Client: The target is the enamine deaminase RidA, from unclassified Betaproteobacteria: MAKEFHNPEPFRSENRPYAMAVKAGKLVFLAGQLGVEFIDGRRTVVAPGNAERQIEKIFINMRSVLEGVGAGLADICWLQIFVTNIDDRLGMDAVRRRFFGETELPAATMVEVSRLALPGTVVEVNAIAVIEDR

The starting design is a 92-residue minibinder: GLEELKELAKEMDYAVAIAPQELFGGEKEEALIRLPYKDKGDVYAKVVKTKKETKAEMLTKEEFEKKVKELEEKYDLVTLVFDKEELLKYLE

A model of the two together, with the target as the first chain:
Amino acid sequence: MAKEFHNPEPFRSENRPYAMAVKAGKLVFLAGQLGVEFIDGRRTVVAPGNAERQIEKIFINMRSVLEGVGAGLADICWLQIFVTNIDDRLGMDAVRRRFFGETELPAATMVEVSRLALPGTVVEVNAIAVIEDR
Amino acid sequence: GLEELKELAKEMDYAVAIAPQELFGGEKEEALIRLPYKDKGDVYAKVVKTKKETKAEMLTKEEFEKKVKELEEKYDLVTLVFDKEELLKYLE
């Protein structure tokens, strides 16, 4: 089964050693998403230190990447959420409910880590999606 | 200094910082900060954070621009956009 490597807008100009999404059959593996925008060719961290606003931006970015491969947030079956302060969970849970609803929710793990890759970031999320029948 | 920057930060709507990615998590983390300050012109500063303390040096526009160019030659830079509350917490 062939792998398809995708770097959909706005992420295509990023010169990083990973793809934004890799599709293998029905499975889509997403790179970790951060609360960033691309402005003038540079990553801009939005709301530094603010987990609630960052995870909101993450889900918006994640939805854009998934749309680039013919999927949506509803196709996500599994989430991993990395935070720098686990006490931010409740505020982030409210955002998660707004984006994923109340039923058929993805499996998920949230853990605290000492640091993420970019200054100002406090949340990172990766995911696996399943795309059913074409 | 840091206290002056904190007082000025209380009066702004937002701030923009440029930070070297490679210095993040090291002994000294640096950021070059610009506060747009409508009535008095922009404020510029260099902030250095260590595990023990945060220090700030107020800069002229010319000094700020020079330091940005020097950092761009050495490092991958990331932009951060703060509101007031986020900036004040960052300066703690």

Where do they meet?

Consultant: A binder strand pairs with the target strand around R43 to V45. Nearby lie the target's loop residues A47 and P48, its helical R53, and a loop from R115 to G120. All structures and binding effects here are computed, not measured. Each step mutates the incumbent, the best design so far.

Client: What about Q21→M, V78→A and T79→I? Binder Q21 rests on target L118, V78 grazes the target's strand and loop, and T79 pairs with its R43 and V45 backbone.

Consultant: Computed binding goes down sharply, with no reliable placement on the target. Shrinking V78 may leave a gap, but the three effects can't be separated.

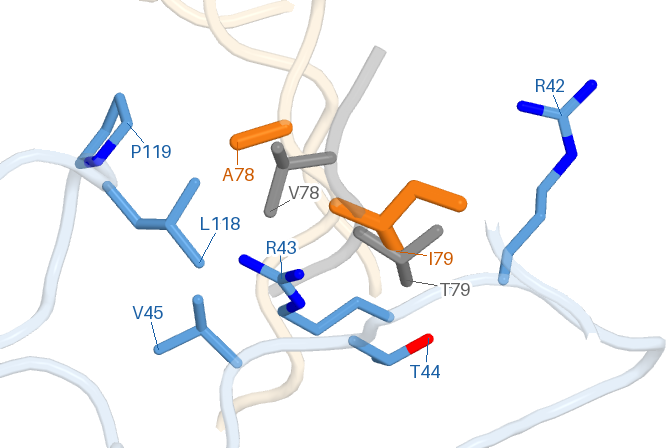
T79→I and V78→A near target R42 to V45, L118 and P119, with old side chains gray, new ones orange and target residues blue. Each close-up shows one of several predicted models, with close polar atoms joined by dashes; a bond that most other predictions lack is treated as absent in the text.

Client: And A19→F, F24→L and L80→Y? A19 brushes target P119, F24 lies along R115 and A117 to P119, and L80 meets P48.

Consultant: This is expected to reduce affinity, and the pose is uncertain. Phenylalanine may be too large for alanine's space.

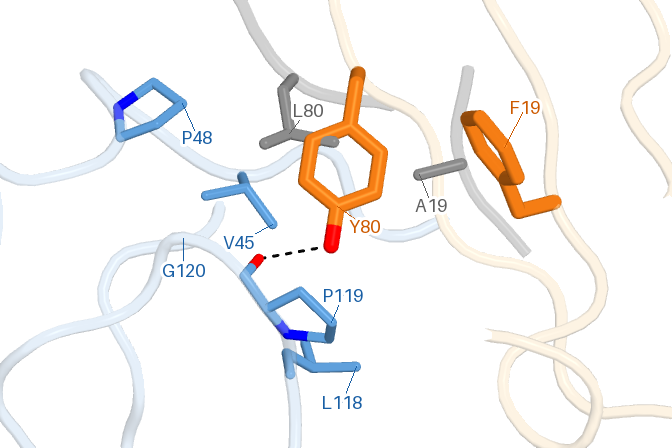
L80→Y and A19→F beside target V45, P48, L118 and P119.

Client: L80→F with E86→K? L80 contacts target P48, while E86 touches A47 and forms a salt bridge with R53.

Consultant: It is predicted to bind far more weakly, without settling anywhere. Lysine facing arginine plausibly turns attraction into repulsion.

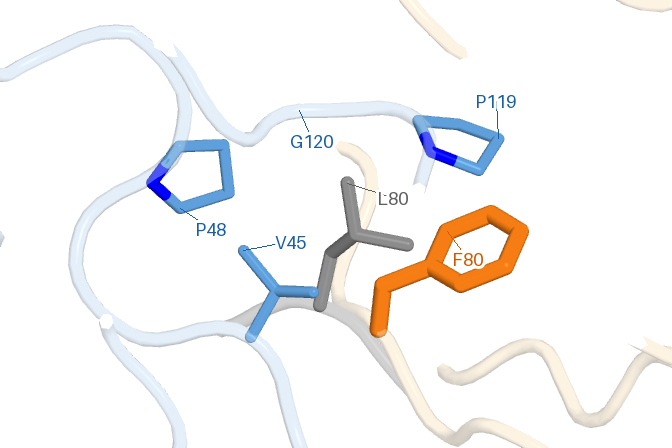
L80→F among target V45, P48, P119 and G120.

Client: F24→Y, L77→D and E86→P? F24 covers the target's P119 loop, L77 skims R42, and E86 pairs with R53.

Consultant: This is expected to be a weaker binder, with no dependable pose. Proline removes the charge and may distort the binder's helix, so tyrosine need not be responsible.

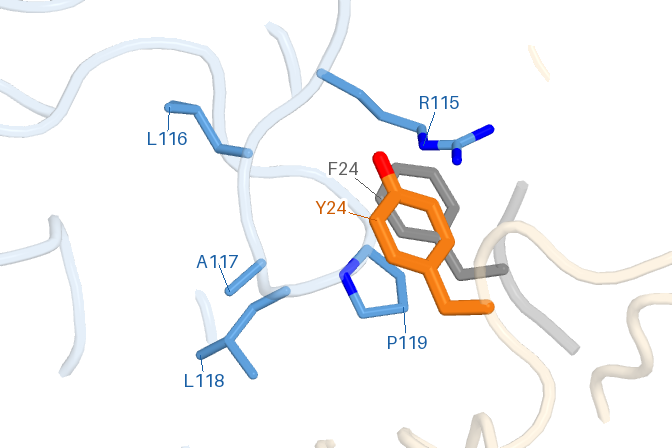
F24→Y against target R115 to P119.

Client: Q21→E, F24→A and L80→G, where the originals meet target L118, the loop around it, and P48?

Consultant: Predicted affinity falls steeply and the placement becomes doubtful. Alanine and glycine probably strip away too much nonpolar surface.

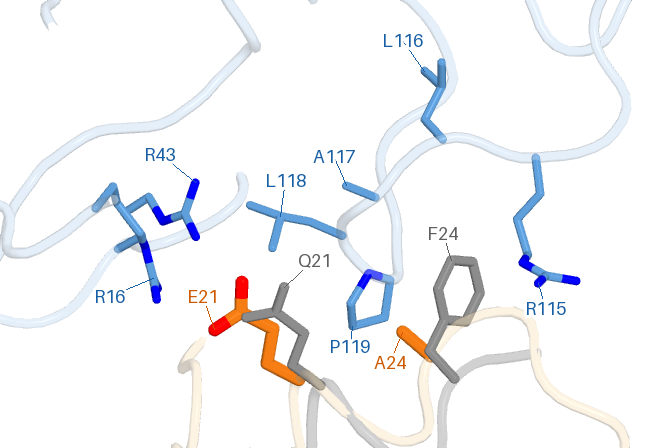
Q21→E and F24→A, overlaid on the incumbent's pose, near target R43 and R115 to P119.

Client: T79→Q, V81→Y and F82→M? T79 and V81 pair with the target strand, and F82 leans on its P48.

Consultant: Computed binding is about unchanged, so the incumbent stays. Q79 adds a hydrogen bond to target T44, Y81 reaches I39 and T44, and M82 still meets P48. The strand pairing survives, perhaps because it relies on backbone atoms.

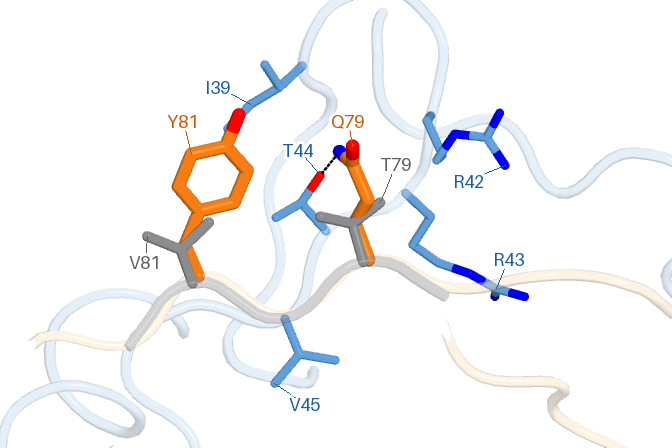
T79→Q and V81→Y along target I39 and R42 to V45.

Client: L77→Y, F82→W and E86→T? The originals brush target R42, cover P48 and bridge to R53, respectively.

Consultant: It is expected to be a much weaker binder, with no clear pose. Threonine cannot make the salt bridge, and the larger rings may add crowding.

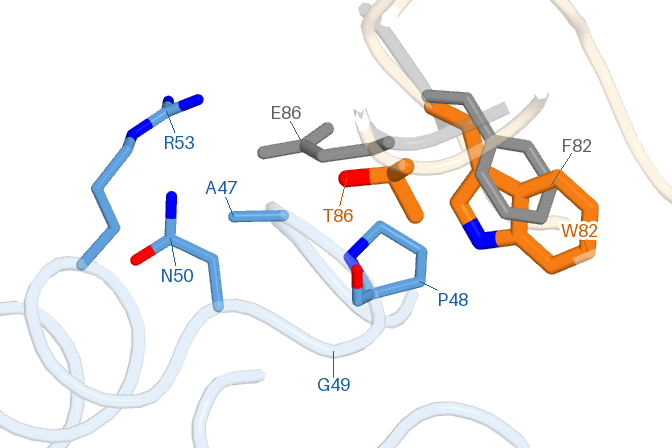
E86→T and F82→W, overlaid on the incumbent's pose, near target A47 to N50 and R53.

Client: V78→G, F82→D and D83→Q? V78 lightly touches the target's strand and loop, F82 sits on P48, and D83 just reaches R53.

Consultant: Computed binding drops heavily, leaving the pose unresolved. Glycine may loosen the binder's strand, and aspartate is a poor partner for a proline ring.

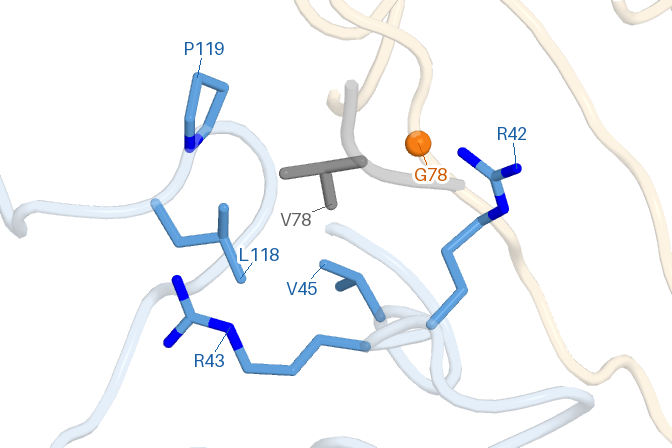
V78→G between target R42, R43, V45, L118 and P119.

Client: F24→M and F82→E, replacing the rings against target P119 and P48?

Consultant: This is expected to reduce affinity greatly, and no trustworthy complex emerges. Methionine at 82 was tolerated earlier, so a charge there may be the difficulty, though the ring at 24 is lost too.

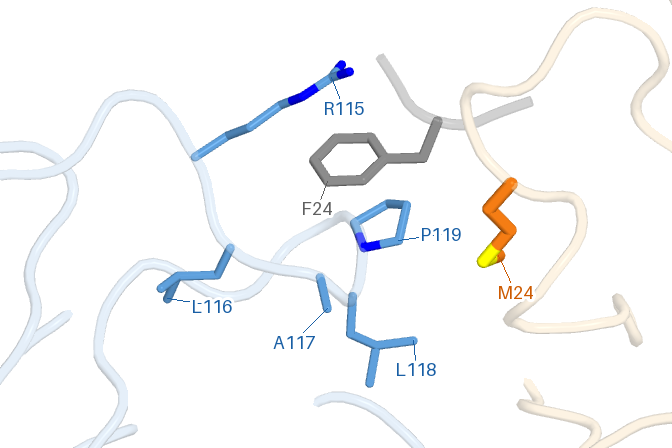
F24→M alongside target R115 to P119.

Client: E72→L, D83→R and E86→Q? E72 forms a salt bridge with target R42, while D83 grazes R53 and E86 pairs with it.

Consultant: The variant is predicted to bind much more weakly, in no definite position. It removes acids facing arginines and adds a positive charge, probably spoiling the electrostatic match.

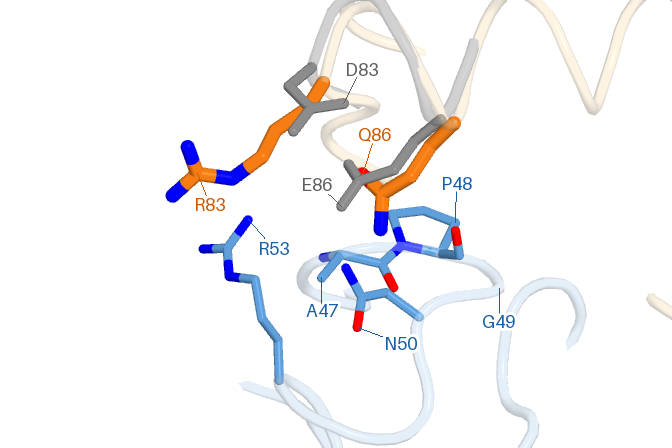
E86→Q and D83→R, overlaid on the incumbent's pose, near target A47 to N50 and R53.

Client: F24→T with L80→Y, at the contacts with the target's P119 loop and P48?

Consultant: Computed binding goes down, and the docking is uncertain. Threonine likely covers less of the loop than a ring does, but tyrosine may share the blame.

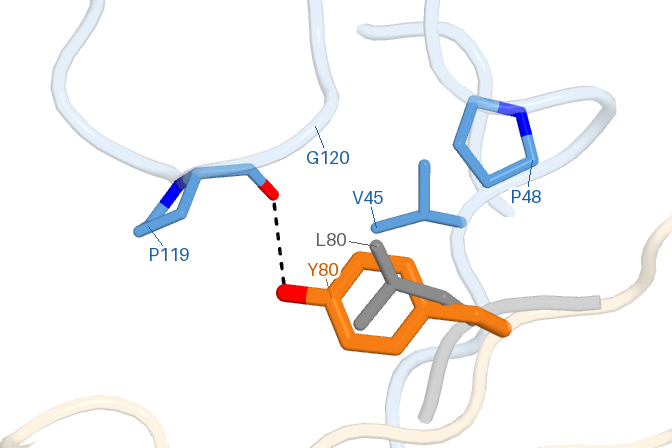
L80→Y facing target V45, P48, P119 and G120.

Client: A19→K, E72→D and D83→L? A19 and D83 lie at the fringes of target P119 and R53, and E72 bridges to R42.

Consultant: Expected affinity is far lower, with no stable placement. Lysine may be unwelcome on a face that meets several arginines, and the shorter aspartate might not reach R42.

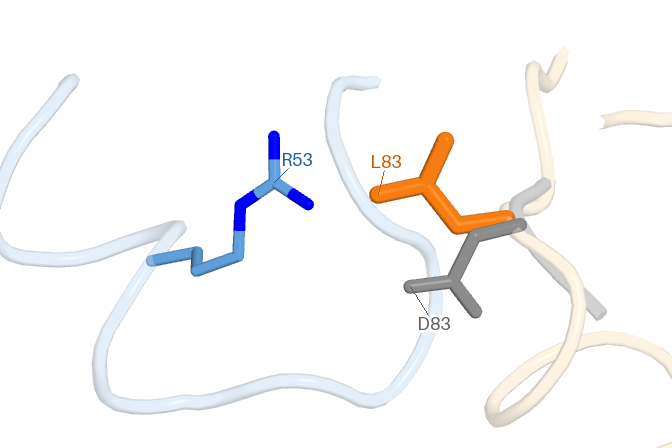
D83→L next to target R53.

Client: E72→D, T79→I and L80→Y, where the originals engage target R42, the strand and P48?

Consultant: It is predicted to bind more weakly, again without a firm pose. Each mutation has appeared in another weakened variant, but never alone, so the cause stays open.

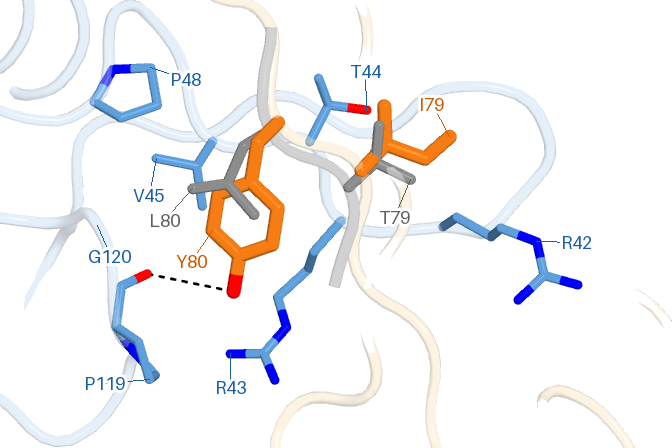
T79→I and L80→Y near target R42 to V45, P48, P119 and G120.

Client: D76→N, T79→V and D83→L? D76 has no lasting target contact, T79 pairs with the strand, and D83 skims R53.

Consultant: Predicted affinity holds roughly level, and the incumbent stays. V79, shaped much like threonine, keeps the backbone bond to target V45 but loses that to R43. L83 rests against R53, suggesting that an acid at 83 is dispensable.

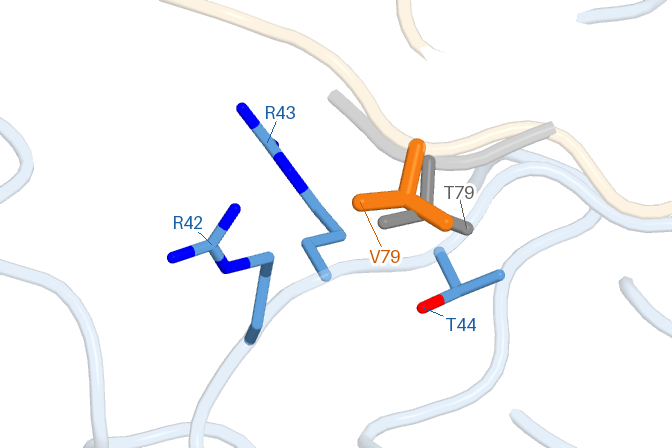
T79→V beside target R42, R43 and T44.

Client: I18→E, A19→V and V81→I? I18 and A19 only brush target R42 and P119, and V81 bonds to the V45 backbone.

Consultant: This is expected to enhance affinity, and it becomes the incumbent. E18 forms a salt bridge with target R42, V19 settles on P119, and I81 adds contact with T44. Binder L80 also gains contact with V45. Matched charge and snugger packing may both contribute.

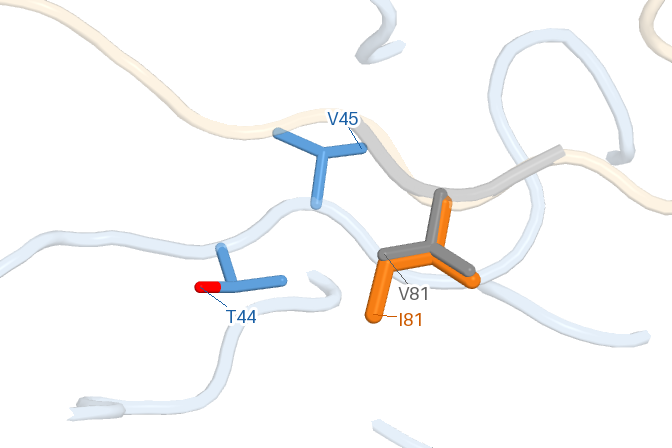
V81→I against target T44 and V45.

Client: F24→Y and L80→W? F24 spans the target's P119 loop, and L80 now sits among V45, P48, P119 and G120.

Consultant: Computed binding goes up, and both mutations carry forward. W80 keeps those neighbors and hydrogen-bonds to the target's P119 backbone, while Y24 touches P119 and makes a backbone hydrogen bond with R115. Tryptophan's ring NH may suit this spot in a way the phenylalanine and tyrosine tried at 80 do not, though its effect isn't isolated. Elsewhere, binder E72 loses its bridge to target R42, and V19 leaves P119 as Q21 meets it.

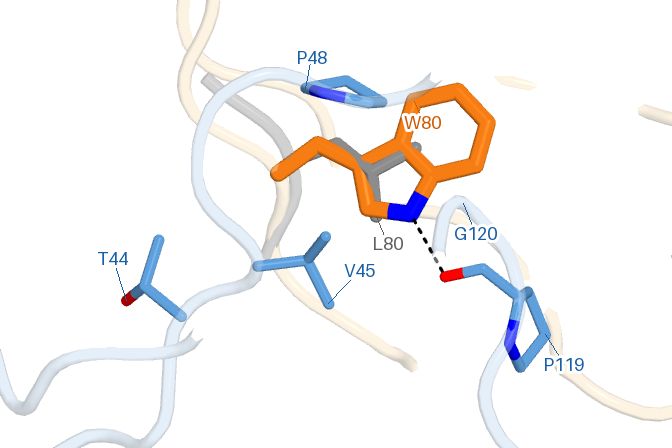
L80→W among target T44, V45, P48, P119 and G120.

Client: E18→K, V78→I and E86→R? E18 pairs with target R42, V78 contacts L118 and P119, and E86 engages A47, N50 and R53.

Consultant: It is expected to be a far weaker binder, with no credible pose. Both charge reversals face arginines, so repulsion is the likely reason.

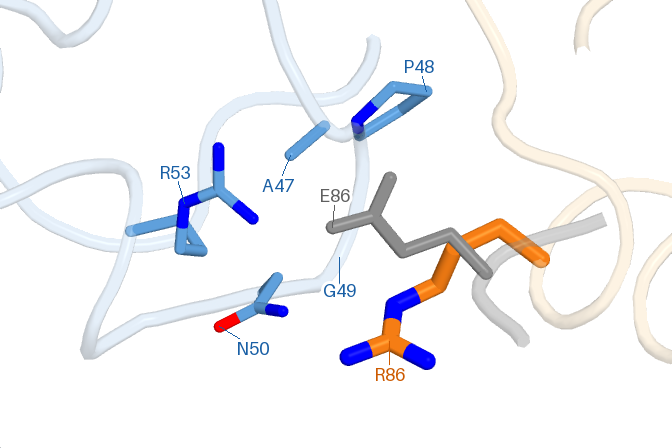
E86→R near target A47 to N50 and R53.

Client: Q21→A, P36→K and K52→E? Q21 rests on target P119, while the other two have no steady target contact.

Consultant: It is predicted to bind more tightly and becomes the incumbent. A21 only grazes P119, and binder K36 and E52 make no lasting contact, so the contacts don't explain the gain.

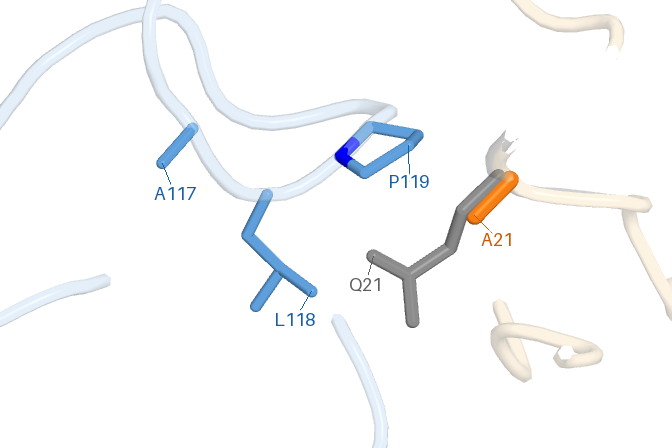
Q21→A beside target A117, L118 and P119.

Client: Which design comes out best?

Consultant: That one, carrying I18→E, A19→V, Q21→A, F24→Y, P36→K, K52→E, L80→W and V81→I. It is predicted to bind far more tightly than the start, with a confidently modelled interface: GLEELKELAKEMDYAVAEVPAELYGGEKEEALIRLKYKDKGDVYAKVVKTKEETKAEMLTKEEFEKKVKELEEKYDLVTWIFDKEELLKYLE

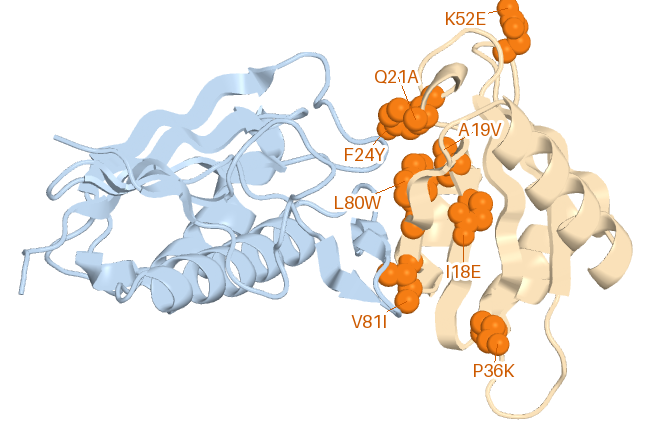
The final complex, with the target pale blue, the binder pale orange and side chains that differ from the start as orange spheres.

Client: So what does this target want?

Consultant: The predictions favor a binder strand whose backbone at 79 and 81 pairs with target V45 and A47, with some freedom in those side chains. Around it they favor valine at 78 against target L118 and P119, tryptophan at 80 between P48 and P119, isoleucine at 81 against T44 and V46, a nonpolar residue at 82 on P48, and an aromatic ring at 24 on P119. Glutamates at 18 and 86 complement target R42 and R53, with aspartate at 83 an optional partner for R53.

They disfavor positive charges facing those arginines, losing the acid at 86, an acid at 82, and small side chains at 24, 78 or 80. Since the mutations always come in groups, each preference is an inference.